Mutating a nanobody against an oomycete dynein light chain

This site asks a binder to cover exposed leucine and phenylalanine side chains while accommodating the charged and polar groups around them. It spans a helical face, a loop and the basic N-terminal segment of a dynein light chain from Oomycota. All structures and binding outcomes here came from prediction, not experiment.

Target sequence: MRGKVSSKTVVYAEDMTEPMLDKVTTLAKDAFQLQITAGKTFSSIADFIRRNMEKEYGRGWNCVVGNSFGAFVTHEIKTYVYFSVTFGVSILLWKT

Starting nanobody, numbered sequentially rather than by an antibody scheme: QVQLQESGGGLVQAGGSLRLSCAASGSTSGIKSMGWYRQAPGKEREFVATIFSSGSTDYADSVKGRFTISRDNAKNTVYLQMNSLKPEDTAVYYCAVLRSSSYSSDELERYWGQGTQVTVSS

This is the structural model for those sequences.
């Protein structure tokens, strides 16, 4: 009857407006509920976040979800965030 | 303590459509998502679709393009429009609601309906 979610938002790096950060955080929390309740993979979670950013902010969004990774990306001004909403999982999201 | 009432199941020919409804009552503040799962005889319950309070949706691959989930926030009611039904869609469909605990916003509680039978004949 019950499911447990523990989520705490930690932003490691960002170049993004506050409203956009709020949207991204909400999308990420929603996405990880799907992992818990529906067994969605990290790639499906990344796709969920990417698709919903496209709906509101236009094309060109990219998303990586994983436990540990290195990355260096070129991004448009104010369209970059590296963050986590659940222990042990990091999210990189940017627009090209 | 959320009570869920499903309706709209039944028998339909392949290619047909059905619309399922699920009304939530009781402690409905704090609902984070409403959705549908299904269970065919001898199989495990599987995810079908969900809609979040944010308006975002997601679907199982097997139903994408054929099923549409929607919600009436004022009525705390979720709908599943099922088009182009196949015999493989035959199952008991369960409404599910995920809400924040009134005790802690970091804890989520999931509630299930009683289920409604959908049978798709070939």
């Amino acid at each position: 009857m019950r499911g447990k979610v523990s989520s705490k938002t930690v932003v490691y790096a960002e170049d993004m407006t506050e409203p956009m950060l709020d949207k991204v955080t909400t999308l990420a929390k929603d996405a990880f509920q799907l992992q818990i309740t529906a067994g969605k993979t990290f790639s499906s979670i990344a796709d969920f976040i990417r698709r919903n950013m496209e709906k509101e902010y236009g094309r060109g969004w990219n998303c990586v979800v994983g436990n540990s990774f290195g990355a260096f990306v070129t991004h448009e001004i104010k369209t970059y965030v590296y963050f986590s909403v659940t222990f042990g999982v990091s999210i990189l999201l940017w627009k090209t | 303590q959320v009570q869920l009432q499903e309706s709209g199941g039944g028998l339909v020919q392949a290619g047909g459509s059905l619309r399922l409804s699920c009304a939530a009552s009781g402690s409905t503040s704090g609902i984070k998502s409403m959705g549908w799962y299904r269970q065919a005889p001898g199989k495990e319950r599987e995810f079908v679709a969900t809609i979040f309070s944010s308006g975002s949706t997601d679907y199982a691959d097997s139903v994408k393009g054929r099923f549409t989930i929607s919600r009436d926030n004022a009525k705390n009611t979720v709908y599943l429009q099922m088009n182009s039904l196949k015999p493989e869609d035959t199952a008991v469909y369960y409404c599910a609601v995920l809400r924040s605990s009134s005790y802690s916003s970091d804890e989520l509680e999931r509630y299930w309906g009683q289920g409604t039978q959908v049978t798709v004949s070939s």

In the starting model, the nanobody's CDR2 lay against the target's helices, its framework met the loop around Thr37, and CDR3 reached the N-terminus. Each design was compared with the working design, the best so far. Mutations always refer to the nanobody.

The first design was Phe52Gly + Ser56Gly + Asp106Asn + Arg110Leu. In CDR2, Phe52 had rested on target Asp30, Gln33, Leu34 and Phe48, and Ser56 had met target Phe48 and Asn52. In CDR3, Asp106 had grazed target Val5 and Ser7, while Arg110 touched Met1 and Thr37. The predicted loss was large, with no reliable pose. Removing the aromatic ring was a plausible cause, though not an isolated one.

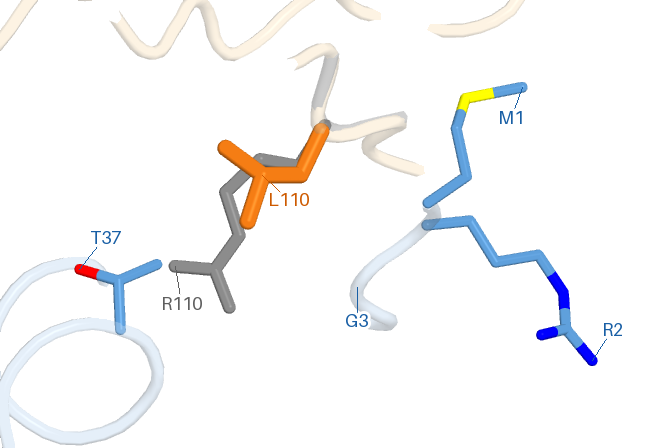
Arg110Leu overlaid on the earlier pose near target Met1 and Thr37, with the old side chain gray, the new orange and the target blue. Each close-up shows one of several predicted models, with close polar atoms joined by dashes; a bond that most other predictions lack is treated as absent in the text.

Thr50Ile + Phe52Leu + Asp58Tyr + Arg110Gly also altered two other CDR2 residues: Thr50, which brushed target Leu34, and Asp58, which formed salt bridges with target Lys40 and Arg51. It was strongly disfavored by the calculation and could not be placed confidently. Tyrosine cannot replace those charge pairs, but any of the mutations might have contributed.

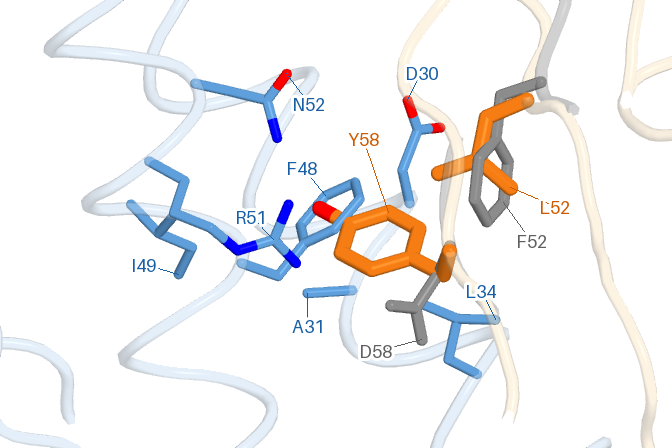
Asp58Tyr and Phe52Leu overlaid on the earlier pose near target Leu34, Phe48 and Arg51.

Leu98Val shortened a CDR3 side chain lying against target Gln33 and Thr37. It was predicted to strengthen binding and was carried forward. Valine hardly reached either residue, but the nanobody's Ser33, in CDR1, gained a hydrogen bond to target Gln33. The smaller side chain perhaps let that glutamine settle against a polar partner.

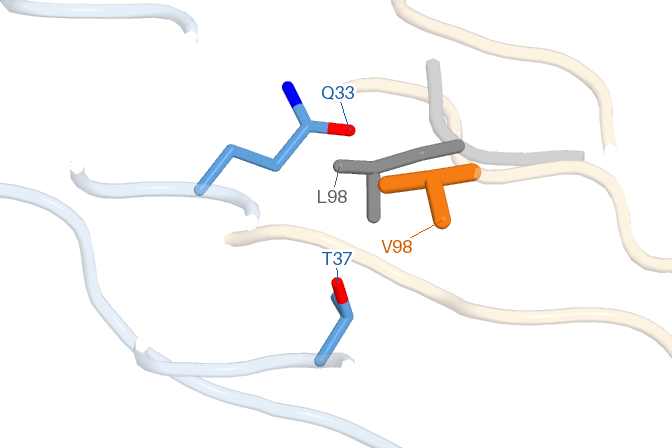
Leu98Val beside target Gln33 and Thr37.

Phe52Arg put a positive charge where the ring had covered target Leu34 and Phe48. It was predicted to be severely deleterious, leaving no dependable pose. Although target Asp30 was nearby, a charged group probably suited this greasy patch poorly.

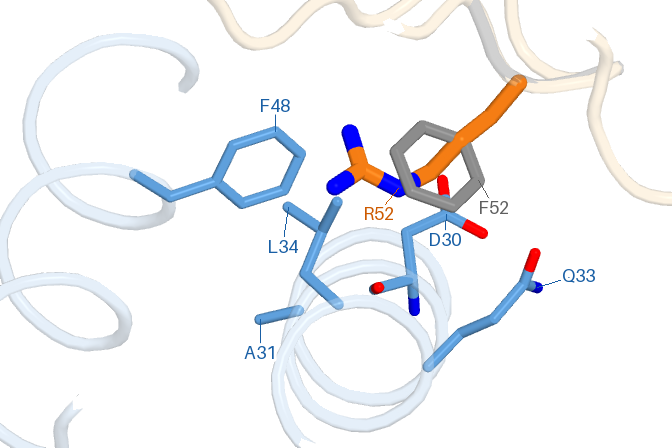
Phe52Arg overlaid on the earlier pose near target Asp30, Leu34 and Phe48.

Ser33Phe + Phe52Tyr + Val98Arg + Ser101Val changed the same ring, two residues near target Gln33, and a CDR3 serine with no persistent contact. Binding was predicted to weaken greatly, and the pose was uncertain. Phenylalanine could not keep Ser33's hydrogen bond, and the added bulk may have crowded the interface.

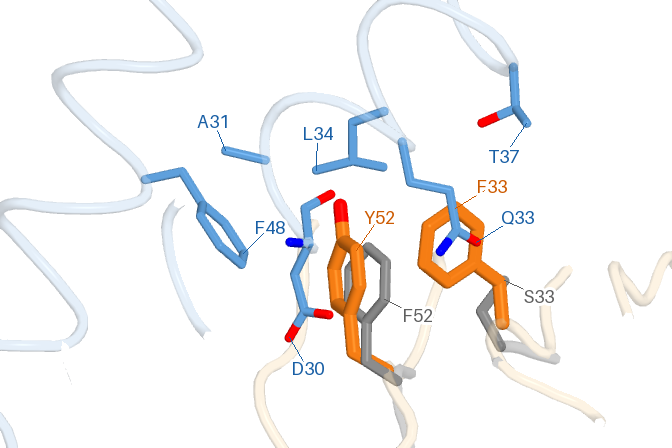
Phe52Tyr and Ser33Phe overlaid on the earlier pose near target Gln33, Leu34 and Phe48.

Ser54Arg replaced a CDR2 serine hydrogen-bonded to target Asp30. The result was a predicted loss. Arginine lay against target Thr26 instead of pairing with the aspartate, suggesting that it was too long to use the nearby charge.

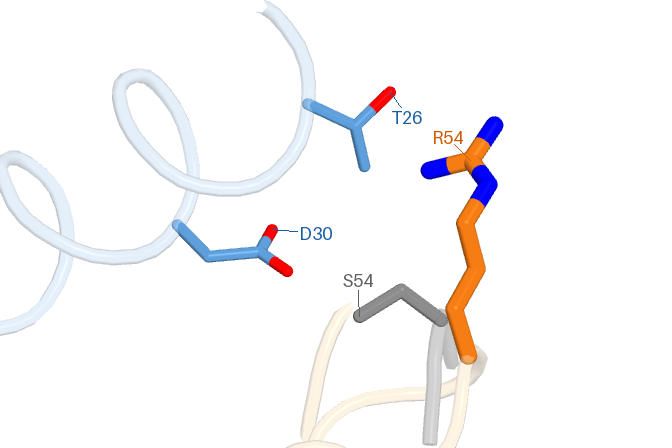
Ser54Arg beside target Thr26 and Asp30.

Val98Asn + Glu107Trp + Glu109Val + Arg110Val reworked CDR3. Val98 had skimmed target Gln33 and Thr37, and Glu107 the N-terminal segment. Glu109 had formed a salt bridge with target Arg2, and Arg110 had hydrogen-bonded to the Met1 and Thr37 backbones. The calculation strongly disfavored this design and gave no credible pose. Removing two acids beside a basic segment may have contributed.

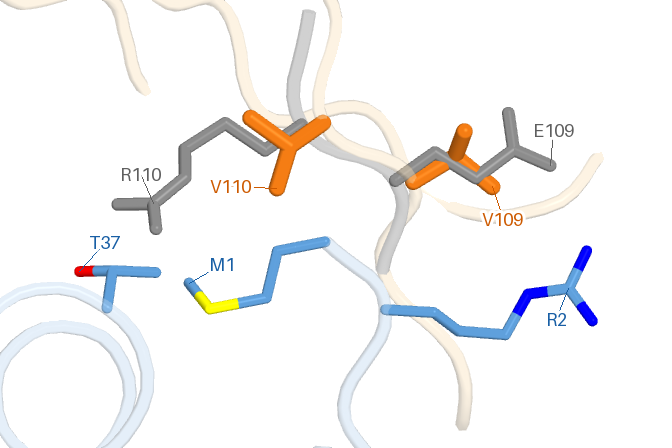
Arg110Val and Glu109Val with target Met1, Arg2 and Thr37.

Phe52Tyr alone added just a hydroxyl to the ring nestled among target Asp30, Gln33, Leu34 and Phe48. The predicted loss was large, and the pose became unreliable. The site apparently lacked room or a hydrogen-bond partner for that oxygen. This mutation could therefore have sufficed to explain the earlier combination containing it.

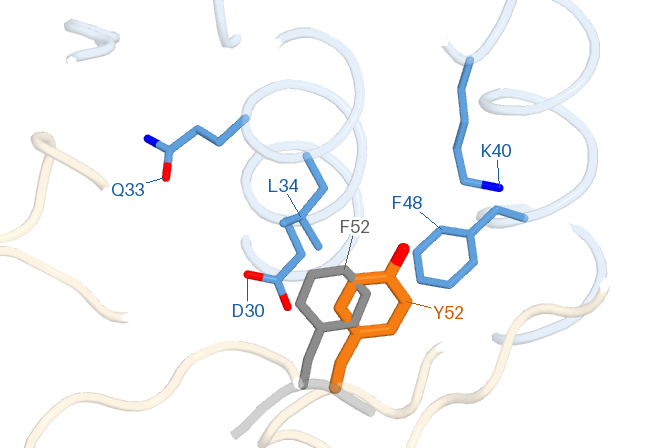
Phe52Tyr among target Asp30, Gln33, Leu34 and Phe48.

Leu108Gln changed a CDR3 residue that touched target Val5 and Gln33 and made a backbone hydrogen bond with Gly3. It was predicted to weaken binding. Glutamine kept the Gly3 and Val5 contacts but lost Gln33, hinting that this position benefited from nonpolar surface.

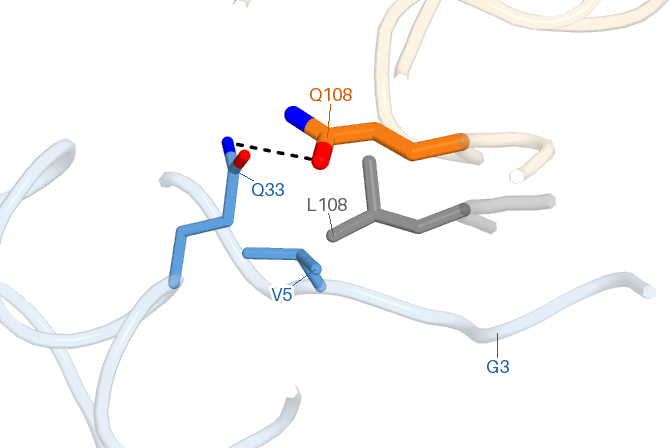
Leu108Gln with target Gly3, Val5 and Gln33.

Phe52Ile + Ser54Arg + Ser56Arg + Leu108Phe replaced the ring over target Leu34, the serines meeting target Asp30 and Phe48, and the leucine beside target Val5. It was predicted to be highly deleterious, with no trustworthy pose. Given the extensive CDR2 changes, it said little about phenylalanine at 108.

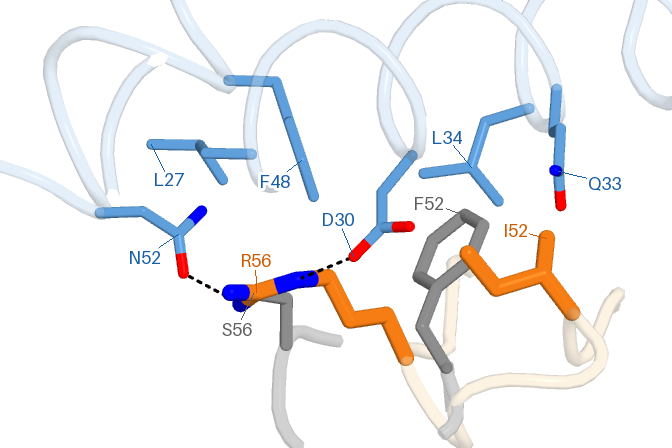
Ser56Arg and Phe52Ile near target Asp30, Leu34, Phe48 and Asn52.

Tyr59Arg changed a CDR2 residue that now only grazed target Lys40. It was predicted to be neutral and was not retained. Arginine made equally little contact, so this side chain probably lay outside the interface proper.

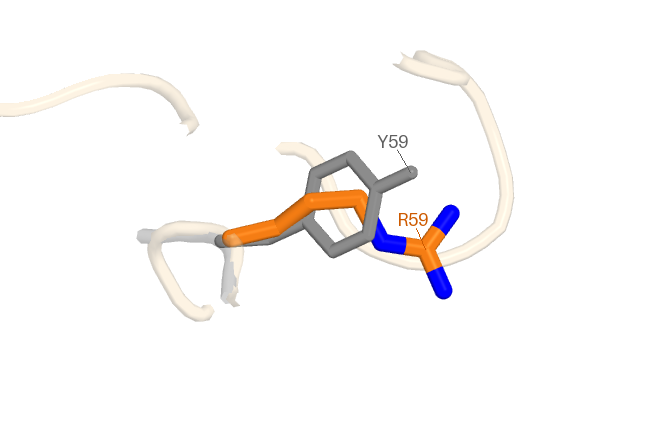
Tyr59Arg, with no target residue close enough to draw.

Leu108Trp enlarged the residue beside target Gly3, Val5 and Gln33. It was favored by the calculation and joined Val98 in the working design. Tryptophan kept the backbone bond to Gly3 and spread across target Met1 through Lys4, Ile36 and Thr37, while the nanobody's Thr50 settled on target Leu34. The broad indole probably filled space between the N-terminus and the loop that leucine could not.

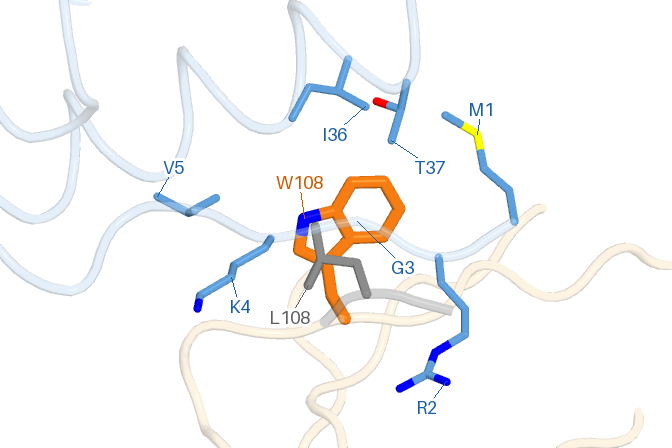
Leu108Trp among target Met1 through Val5, Ile36 and Thr37.

Next came Ser33Asn + Ser56Asn + Tyr103Thr + Arg110Leu. The serines had hydrogen-bonded to target Gln33 and Asn52 respectively, Tyr103 in CDR3 had no lasting contact, and Arg110 had engaged target Met1 and Thr37. This was a predicted gain, and all four were carried forward. Asn33 kept the Gln33 bond, Asn56 bonded to target Asp30, and Thr103 stayed clear. Leu110 held target Met1 but released Thr37, whose side chain the framework's Tyr37 now engaged. Better polar pairing may have helped, though no single mutation could be credited.

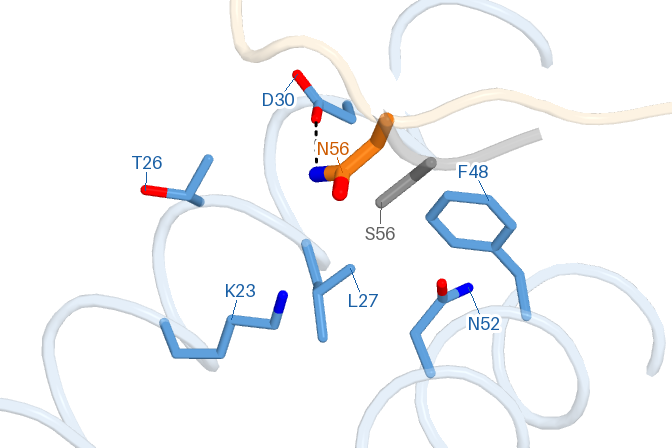
Ser56Asn near target Leu27, Asp30, Phe48 and Asn52.

Asp106Glu lengthened a residue that lay against target Lys4 and made a backbone hydrogen bond with Val5. It was predicted to be deleterious. Glutamate kept that bond but shifted from Lys4 onto Val5, and the nanobody's Asn33 and Tyr37 lost their hydrogen bonds to target Gln33 and Thr37. The extra methylene may have nudged the wider interface out of alignment.

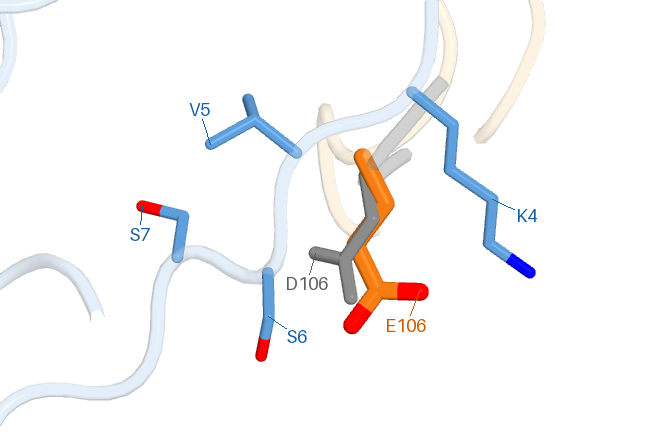
Asp106Glu beside target Lys4 through Ser7.

Asn33Ser + Ser53Trp + Asn56Ser + Trp108Leu reverted the residues holding target Gln33, Asp30 and the N-terminus, and enlarged a CDR2 serine with no stable contact. Binding was predicted to weaken. Ser33 kept the Gln33 bond, Trp53 found no partner, and Ser56 lost the Asp30 bond. Leu108 bonded to target Val5 instead of Gly3, and the nanobody's Asp106 and Leu110 lost their backbone bonds. This fitted an anchoring role for tryptophan without isolating it.

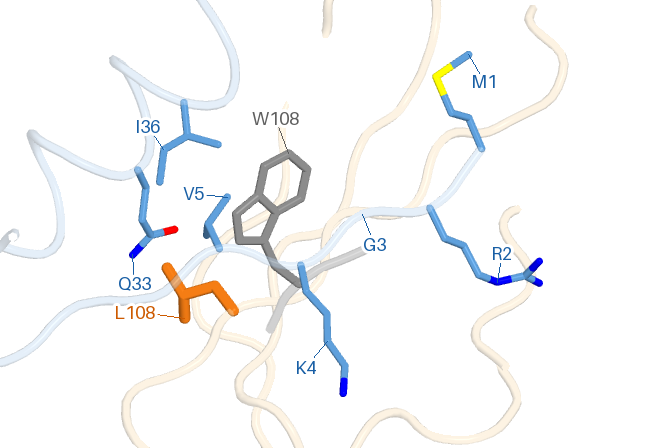
Trp108Leu near target Met1 through Val5, Gln33 and Ile36.

Phe52Pro replaced the ring covering target Asp30, Gln33, Leu34 and Phe48. It was strongly disfavored by the calculation. The pose shifted, proline reached only Asp30, and the nanobody's Asp58 left target Leu34. Proline was presumably too small to cover the patch and may also have distorted CDR2.

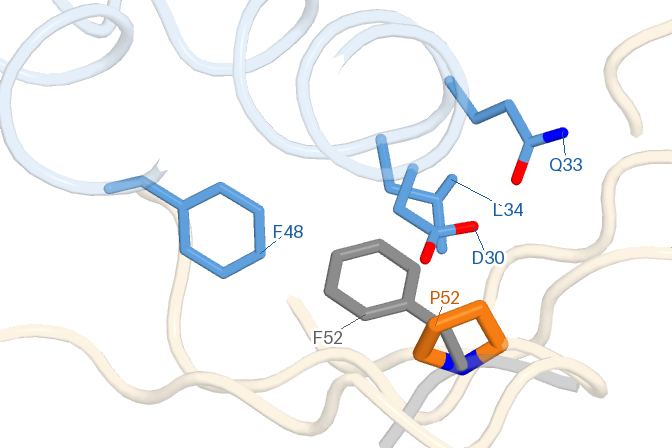
Phe52Pro with target Asp30, Gln33, Leu34 and Phe48.

The best design overall carried Ser33Asn + Ser56Asn + Leu98Val + Tyr103Thr + Leu108Trp + Arg110Leu. It was predicted to bind far better than the starting nanobody, although its modelled interface was only moderately confident.

Final sequence: QVQLQESGGGLVQAGGSLRLSCAASGSTSGIKNMGWYRQAPGKEREFVATIFSSGNTDYADSVKGRFTISRDNAKNTVYLQMNSLKPEDTAVYYCAVVRSSSTSSDEWELYWGQGTQVTVSS

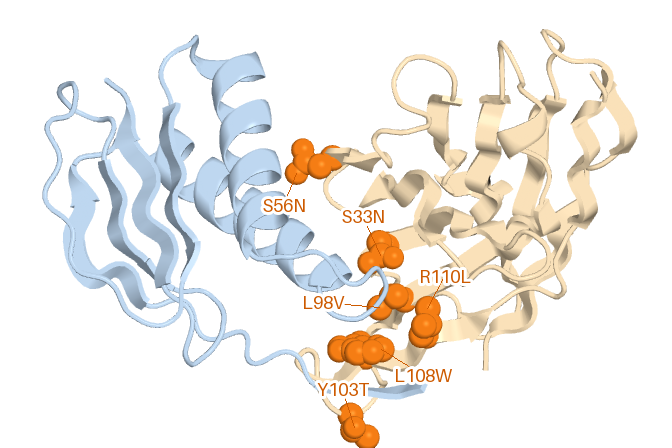
The final complex, with the target pale blue, the nanobody pale orange and mutated side chains as orange spheres.

The predictions favor two aromatic anchors on the nanobody: phenylalanine at 52 over target Leu34 and Phe48, and tryptophan at 108 between the target's N-terminus and Ile36. Around them, they favor compact polar residues at 33, 54 and 56 to hydrogen-bond with target Gln33 and Asp30, and valine over leucine at 98. Nanobody positions 106, 108 and 110 pair with the target's N-terminal backbone. The best model also kept framework Tyr37 and Phe47 against the target's loop, Asp58 paired with target Lys40 and Arg51, and Glu109 with target Arg2, though none was tested alone. The calculations argue against arginine at 54, glutamate at 106, glutamine at 108 and, above all, replacing Phe52, even with tyrosine.